# Mutating a minibinder against a Viridibacillus peptidase

The target is a peptidase from Viridibacillus, possibly a single domain of the full protein. The site is a mostly helical surface, bordered by loop and strand residues.

Target sequence: MTPIDDSKMLQFIALGSGEFSTNIDNPLLEQYILQQAINIKPSICFIATASEDSERYIKDFYKVFSIKNCKPTHITISDMNEKCVDSIIEKQDILYIGDGNLNFMINTWRKFRMEEKLKEAYHKGQIIVGSGTSAIYLFEEGIWKDESLVYKISAGLGLIKGVLCPYYNNVESKQALFKLISNGRISSGLAVDDGAAVHFKNGESAKCVISKKNSSAYSLSTDIKFTEEHMEVIMLG

Starting binder, 70 residues: MSEELRQKLIRGAEELERKGLLEKALEAIAAGDDDTAYDIIFRVASGMKMSFPEIVEFNLFMIEVYKRRQ

The predicted pose of the binder on its target:
């Protein structure tokens, strides 16, 4: 009997917030991400479209993803119009999507047909990481606060079923989620705290890892009544 | 509904009254002003450290309180 072949595992990692670890000598979540790649020194590409290629955000990426541990690079919006962007994306072990304005990111990506490229990368077994609000793009829908400080629900690619609520430790995020549940808008979803990451394998949640004590993720359902189930967490470190 | 939860929700309604927010919440429910009703319910329940599922149950409880006063 041949064992199940998982050599082409489809992986998403959804981070509850977009901030990189402040302890650059021991960046727990970032180390976890790198360890998921088969290559010992993985290639990783930062896509900071949601922050309009914030120079500070890109600099922070290179601080935590040092050349000692991985082969870091990044793609700017101007790179997306270049023919070489396909080759850059295809060569990466990990594609890391930075946090920011979800609508701006989606609109820009549609203009440059990045959606198809990212879907293809995922289906080829490249690891996709979504951080904070940008993690919504991996889901059917998600709740986020726009630049006008108004909470919205927006559609993503639908690679992961349900609604994502990132930044769940934030009272305003919980309040926005409460309103959607009360209006019958949510049937199932996932809420992820700052300091937590949910690792999906082949479209199903496999584990929740945390870098901060008391961070967690929660599975949400409104089948018979609303339920919030605390995911089992593994403390990194 | 467990008796422990029911007592917690009753204490929630009592807390709304103590804060002078009960009639405002019921008026918002009556008017279909869901944003105002939800904001009051969520704020008071959170202040009482209700869990998120308990807050959802509290909202349903307050709608029932409104209906019974009709």
């Amino acid at each position: 009997m041949t064992p199940i072949d998982d050599s082409k595992m489809l992986q998403f990692i959804a981070l509850g917030s977009g901030e990189f670890s402040t302890n650059i000598d021991n960046p727990l979540l970032e180390q976890y991400i790198l360890q998921q790649a088969i290559n010992i020194k993985p290639s990783i590409c930062f896509i900071a479209t949601a922050s309009e290629d914030s120079e500070r955000y890109i600099k922070d990426f290179y601080k935590v993803f040092s050349i000692k541990n991985c082969k870091p690079t990044h793609i700017t919006i101007s790179d997306m119009n270049e023919k070489c962007v396909d080759s850059i994306i295809e060569k990466q072990d990990i594609l890391y999507i930075g946090d920011g304005n979800l609508n701006f990111m989606i609109n820009t990506w549609r203009k440059f047909r990045m959606e198809e490229k990212l879907k293809e990368a995922y289906h080829k077994g490249q690891i996709i990481v979504g951080s904070g609000t940008s993690a919504i793009y991996l889901f059917e829908e998600g709740i986020w606060k726009d630049e006008s400080l108004v909470y919205k629900i927006s559609a993503g690619l639908g690679l992961i079923k349900g609604v994502l609520c990132p930044y769940y430790n934030n009272v305003e995020s919980k309040q926005a989620l409460f309103k959607l549940i009360s209006n019958g808008r949510i049937s199932s979803g996932l809420a992820v705290d700052d300091g937590a990451a949910v690792h999906f394998k082949n479209g199903e949640s496999a584990k929740c890892v945390i870098s901060k004590k008391n961070s967690s993720a929660y599975s949400l359902s409104t089948d018979i009544k609303f339920t919030e189930e605390h995911m089992e967490v593994i403390m990194l470190g | 509904m467990s008796e422990e939860l029911r007592q917690k929700l009753i204490r929630g309604a009592e807390e709304l009254e103590r804060k002078g927010l009960l009639e405002k919440a019921l008026e918002a429910i009556a008017a279909g002003d869901d944003d105002t009703a939800y904001d009051i319910i969520f704020r008071v329940a959170s202040g009482m450290k209700m869990s998120f599922p308990e807050i959802v149950e509290f909202n349903l409880f307050m709608i029932e309180v409104y209906k019974r006063r009709q």

All structures and outcomes here are computed, with each effect judged by a model's score for the interface and nothing measured in a lab.

The starting binder meets the site with its third and fourth helices. Its Tyr38, Phe42, Phe52, Ile55, Val56 and Asn59 surround target Phe178. Binder Asp39 pairs with target Gln175 and Lys179, and binder Pro53 rests on target Phe226 and Glu228. Each mutant is made from and compared with the parent, meaning the best design so far. All mutations are in the binder.

## 1. Ser46Tyr

What happens when a small serine in helix 3 becomes tyrosine?

Prediction: Ser46Tyr is far superior by the score and becomes the parent. Serine has no steady partner, whereas the tyrosine reaches target Val171, probably covering hydrophobic surface that was left open. Elsewhere, binder Asn59 gains a hydrogen bond to target Ser182, and binder Val56 loses contact with target Phe178.

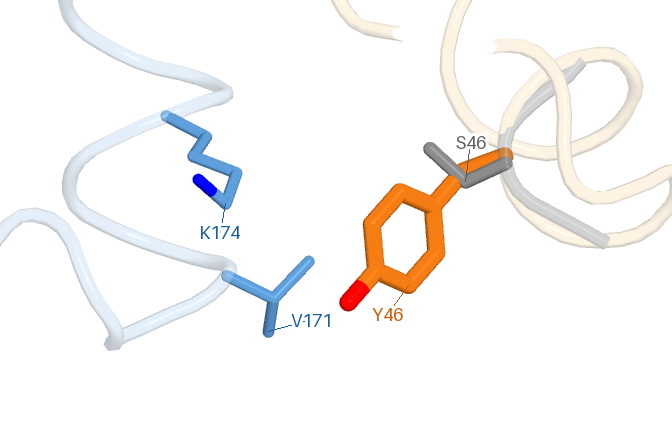
Ser46Tyr, with the old side chain in gray, the new one in orange, and target Val171 and Lys174 in blue. Each close-up shows one of several predicted models, with close polar atoms joined by dashes; some don't hold up in repeat predictions, and the text doesn't count them.

## 2. Phe52Tyr and Val56Trp

How does helix 4 respond to two larger side chains?

Prediction: The pair is far inferior by the score, so the parent stays. Binder Phe52 lies against target Lys174, Leu177, Phe178, Ile181 and Phe226, and binder Val56 shares the last two. The mutant cannot be placed reliably on the target. Crowding is plausible, but this mutant does not separate the two effects.

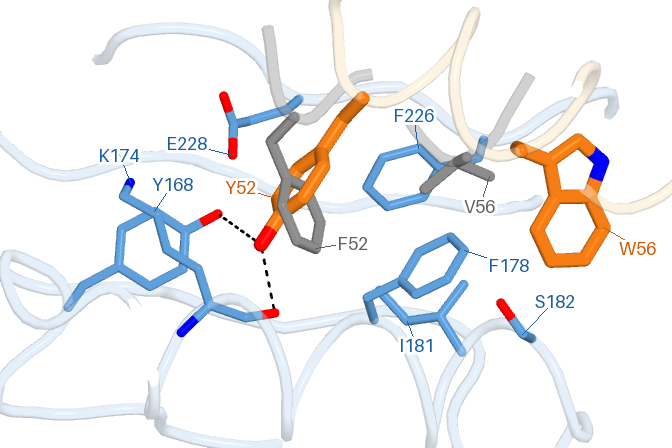
Phe52Tyr and Val56Trp, with target residues including Phe178, Ile181 and Phe226.

## 3. Ile55Val

What follows from shortening this helix 4 side chain by one carbon?

Prediction: By the score, Ile55Val is inferior, and it is dropped. Both residues touch target Phe178, though valine may fit against the ring less snugly. The hydrogen bond from binder Asn59 to target Ser182 also disappears.

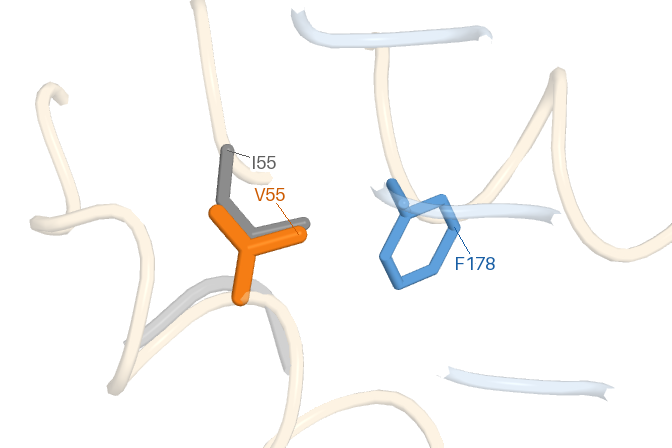
Ile55Val beside target Phe178.

## 4. Asp34Asn and Arg43Asn

What if two charged residues in helix 3 become neutral amides?

Prediction: This mutant is superior by the score, and both mutations carry forward. Position 34 only grazes target Asn183, before and after. Arg43 has no consistent contact, while Asn43 brushes target Gln175. Such faint contacts do not explain the gain, and neither mutation can be credited alone.

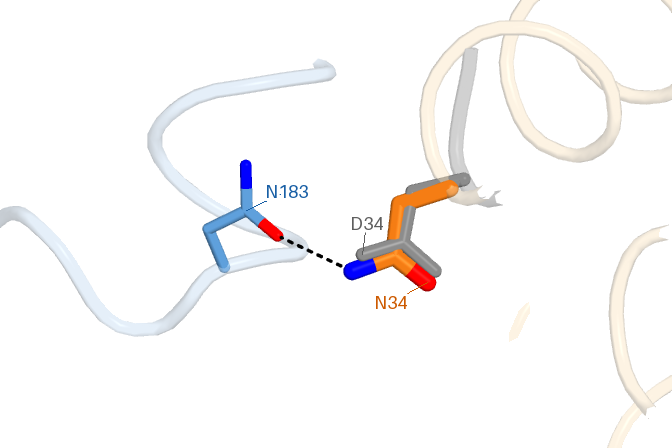
Asp34Asn near target Asn183.

## 5. Tyr38His

How does a smaller ring fare at this helix 3 position?

Prediction: Tyr38His is superior by the score and joins the parent. Tyrosine contacts target Phe178, Lys179, Ser182 and Asn183, with hydrogen bonds to Asn183 and the Ser182 backbone. Histidine keeps the first three partners and neither bond. A compact polar ring may suit this partly polar patch, although the contacts alone do not show why.

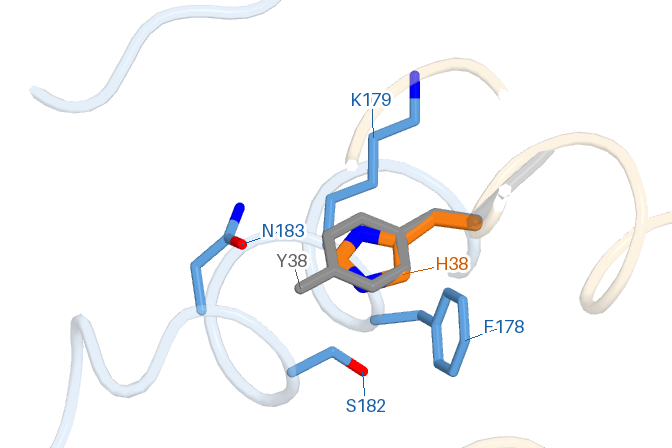
Tyr38His with target Phe178, Lys179, Ser182 and Asn183.

## 6. Asn59His

What does histidine do in place of an asparagine in helix 4?

Prediction: Asn59His is far inferior by the score, and asparagine stays. In the current parent, Asn59 touches only target Phe178. Histidine retains that contact and adds packing and a hydrogen bond with target Ser182. These additions leave the loss unexplained, though the ring may be awkward to accommodate.

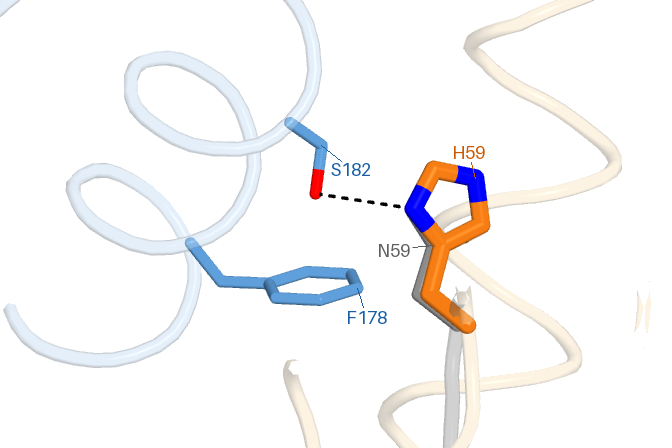
Asn59His with target Phe178 and Ser182.

## 7. His38Val and Tyr46Trp

What comes of shrinking one helix 3 residue while enlarging another?

Prediction: The result is far inferior by the score, and neither mutation is kept. Val38 holds on to target Phe178 and Lys179 but loses Ser182. Trp46 adds target Lys174 to Val171, and binder Val56 regains target Phe178. The cost could come from losing the polar ring, from the bulk of tryptophan, or from both.

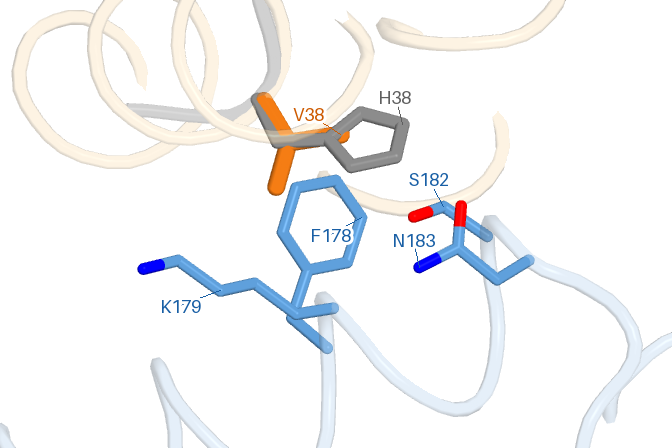
His38Val with target Phe178, Lys179, Ser182 and Asn183.

## 8. Phe42Tyr

What is the effect of adding a hydroxyl to this helix 3 ring?

Prediction: Far inferior by the score, Phe42Tyr is set aside. Either ring sits among target Val171, Lys174, Gln175 and Phe178, and tyrosine adds a hydrogen bond to the Val171 backbone. That bond may not repay the cost of stripping water from the hydroxyl and fitting it into a tight space.

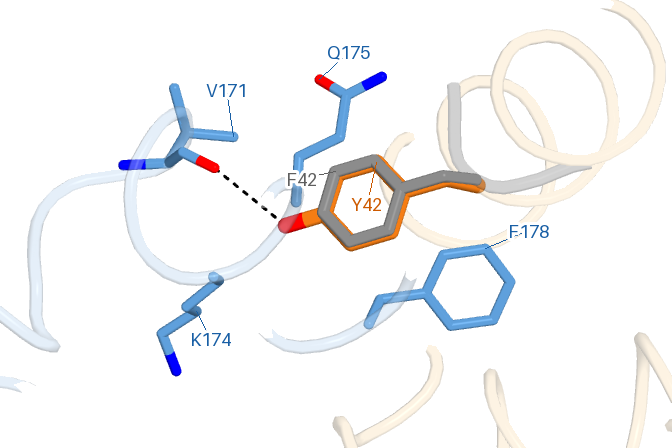
Phe42Tyr among target Val171, Lys174, Gln175 and Phe178.

## 9. Ile41Gln

How does a polar side chain compare with isoleucine here in helix 3?

Prediction: Ile41Gln is inferior by the score, leaving the parent unchanged. Both residues make only glancing contact with target Phe178, so the interface offers little explanation. Isoleucine may help hold the binder's own helices together.

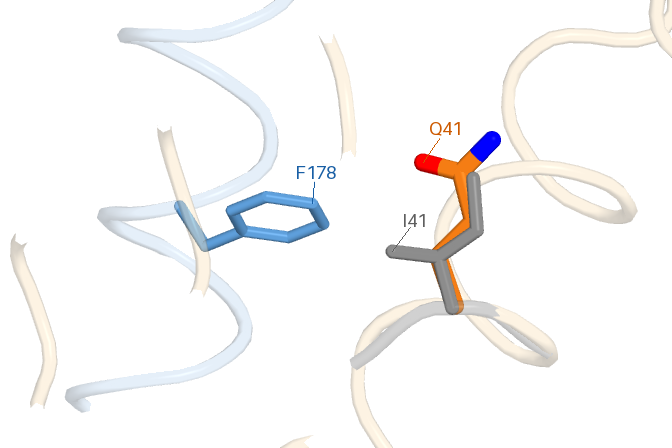
Ile41Gln near target Phe178.

## 10. His38Phe

What happens with a wholly nonpolar ring at position 38?

Prediction: His38Phe comes out far inferior by the score and is discarded. Phenylalanine keeps histidine's contacts with target Phe178, Lys179 and Ser182 and also reaches Asn183. Unlike histidine or tyrosine, it offers the polar neighbors no hydrogen-bonding group, which may explain why it fares poorly.

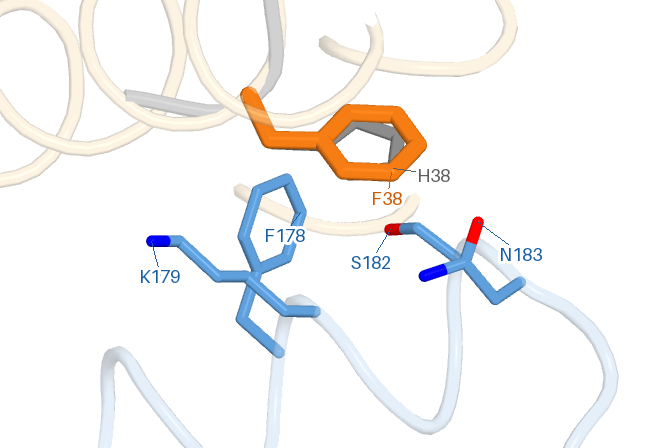
His38Phe with target Phe178, Lys179, Ser182 and Asn183.

## 11. Phe52Met

What if a flexible chain replaces this ring in helix 4?

Prediction: Phe52Met is superior by the score and gives the new parent. Methionine retains target Lys174, Leu177 and Phe178, gives up Ile181 and Phe226, and picks up Glu228. Binder Tyr46 now reaches target Lys174, and binder Val56 returns to target Phe178. A pliable hydrophobic chain may let its neighbors settle closer.

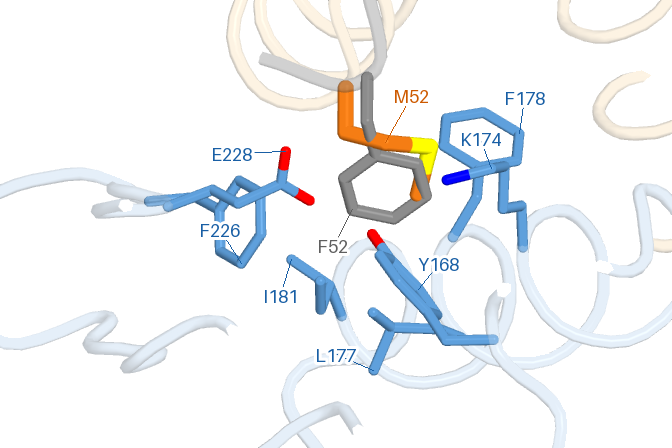
Phe52Met with target residues including Lys174, Leu177, Phe178 and Glu228.

## 12. Met52Tyr

How does tyrosine fare at position 52 when it is the only mutation?

Prediction: By the score, Met52Tyr is far inferior, so methionine remains. Tyrosine trades target Glu228 for Ile181 and Phe226, recovering phenylalanine's partners, and forms hydrogen bonds to the backbone of target Lys174 and Phe178. As at position 42, a hydroxyl on a rigid ring may be costly to bury.

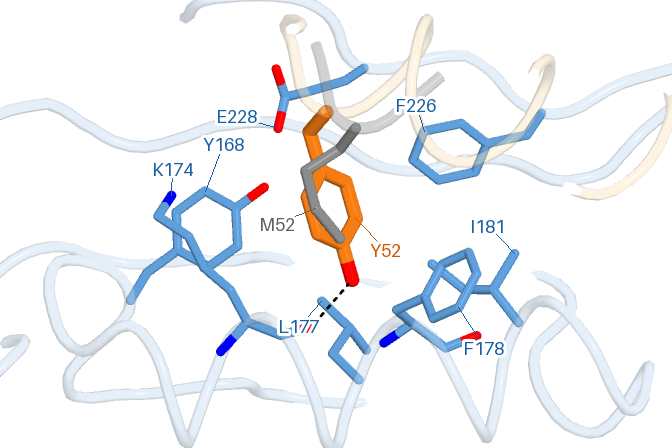
Met52Tyr with target residues including Lys174, Phe178, Ile181 and Phe226.

## 13. Gly12Ala and His38Tyr

What results from restoring Tyr38 alongside an alanine in helix 1?

Prediction: The mutant is about level with the parent by the score and is not adopted. Neither residue at position 12 contacts the target steadily. Tyr38 keeps histidine's partners and again touches and hydrogen-bonds to target Asn183. Histidine's earlier advantage is not seen, perhaps because Ala12 compensates or because Met52 changes the setting.

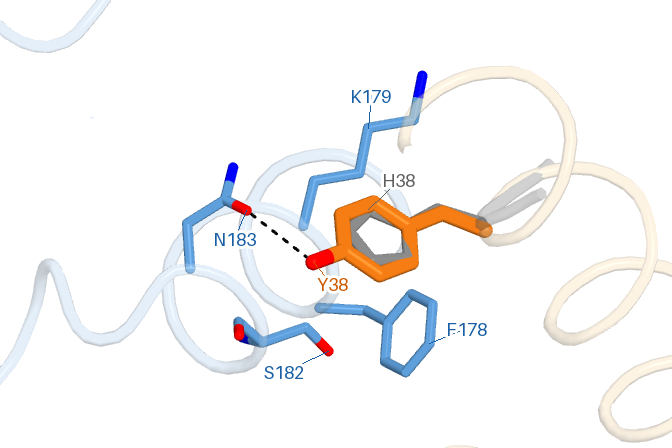
His38Tyr with target Phe178, Lys179, Ser182 and Asn183.

## 14. Asp39Ser and Met52Asp

What if helix 3 loses a negative charge and helix 4 gains one?

Prediction: This pair is far inferior by the score and is not retained. In the parent, Asp39 forms a hydrogen bond with target Gln175 and a salt bridge with Lys179, while Met52 lies against target Lys174, Leu177, Phe178 and Glu228. The mutant has no dependable modelled placement. Removing the salt bridge and putting a charge on hydrophobic surface could each contribute.

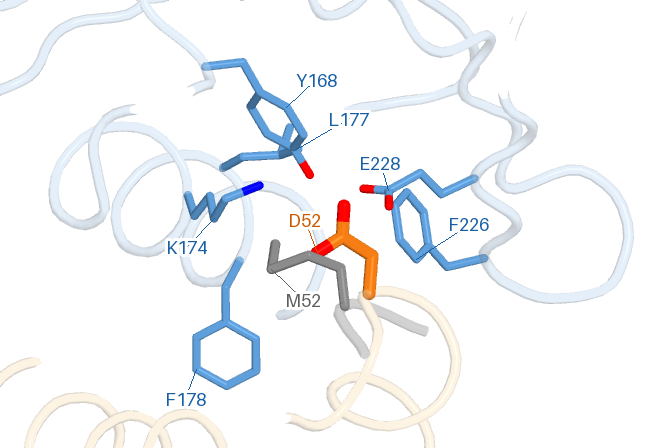
Met52Asp laid onto the parent's pose, with target residues including Leu177, Phe178 and Glu228.

## 15. His38Asn and Met52Asp

How does Asp52 fare when paired instead with asparagine at position 38?

Prediction: The combination is far inferior by the score, and the parent stands. The binder is modelled in a different position. Residues 38 and 52 leave the patch around target Phe178, with Asn38 meeting target Ile67 and Lys71 and Asp52 forming a salt bridge with target Lys68. Aspartate probably suits the original patch poorly, although it is never tested alone.

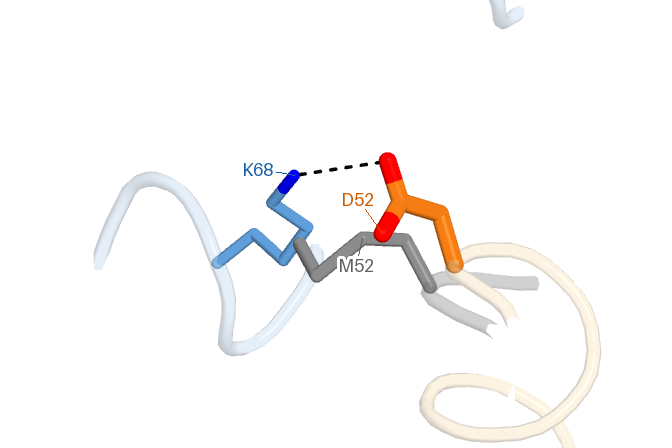
Met52Asp near target Lys68, with the parent laid onto the new pose.

## 16. Phe42Gly

What happens when position 42 has no side chain?

Prediction: Phe42Gly is far inferior by the score and is rejected. The ring that spans target Val171, Lys174, Gln175 and Phe178 is gone, and no trustworthy arrangement of the complex emerges. Glycine probably leaves a hole in the interface and may also loosen helix 3.

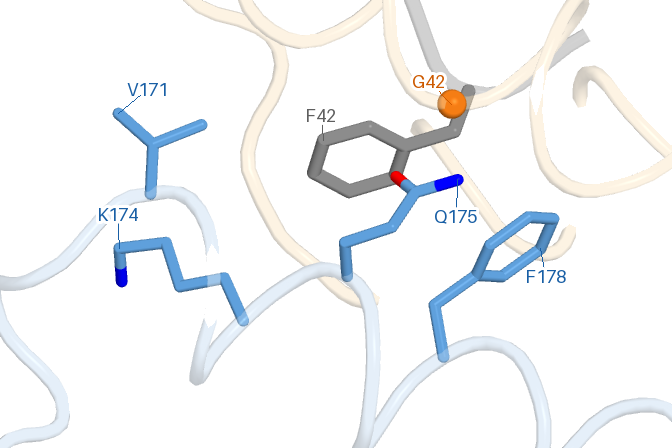
Phe42Gly with target Val171, Lys174, Gln175 and Phe178.

## The resulting design

The best design is mutant 11, which carries Asp34Asn, Tyr38His, Arg43Asn, Ser46Tyr and Phe52Met. It is far superior to the start by the score, and its interface is predicted with confidence.

Final binder: MSEELRQKLIRGAEELERKGLLEKALEAIAAGDNDTAHDIIFNVAYGMKMSMPEIVEFNLFMIEVYKRRQ

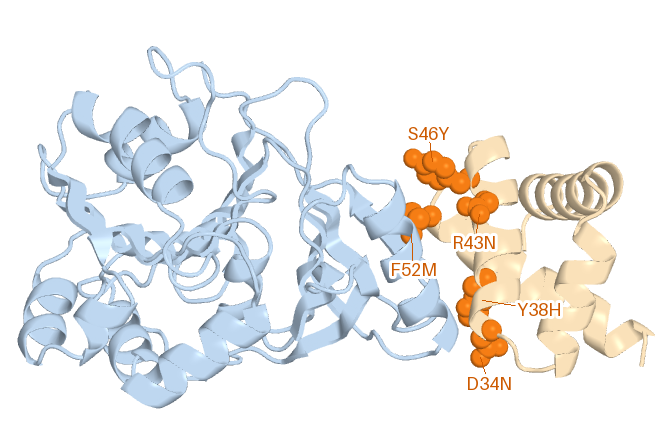
The final complex, with the target in pale blue, the binder in pale orange, and side chains that differ from the start as orange spheres.

## What this target wants from a binder

The predictions favor a largely hydrophobic collar around target Phe178. On the binder, that means phenylalanine at 42, flexible methionine at 52 and isoleucine over valine at 55. Binder Tyr46 extends the packing over target Val171 and Lys174, while binder Pro53 and Val56 cover target Phe226, though neither of those two is varied alone.

On the more polar side, the predictions favor a ring with a polar group at binder position 38, with histidine doing best and tyrosine tolerated, and asparagine over histidine at 59. Binder Asp39 complements target Gln175 and Lys179, although its contribution is not isolated. At the binder's margins, Ile41 is preferred to glutamine, and Asn34 and Asn43 help as a pair.

The predictions disfavor tyrosine at 42 or 52, glycine at 42, phenylalanine at 38, and the tested combinations containing Asp52, Trp46 or Trp56. An extra hydrogen bond is a poor guide here, since several mutants gain one and are still far inferior by the score.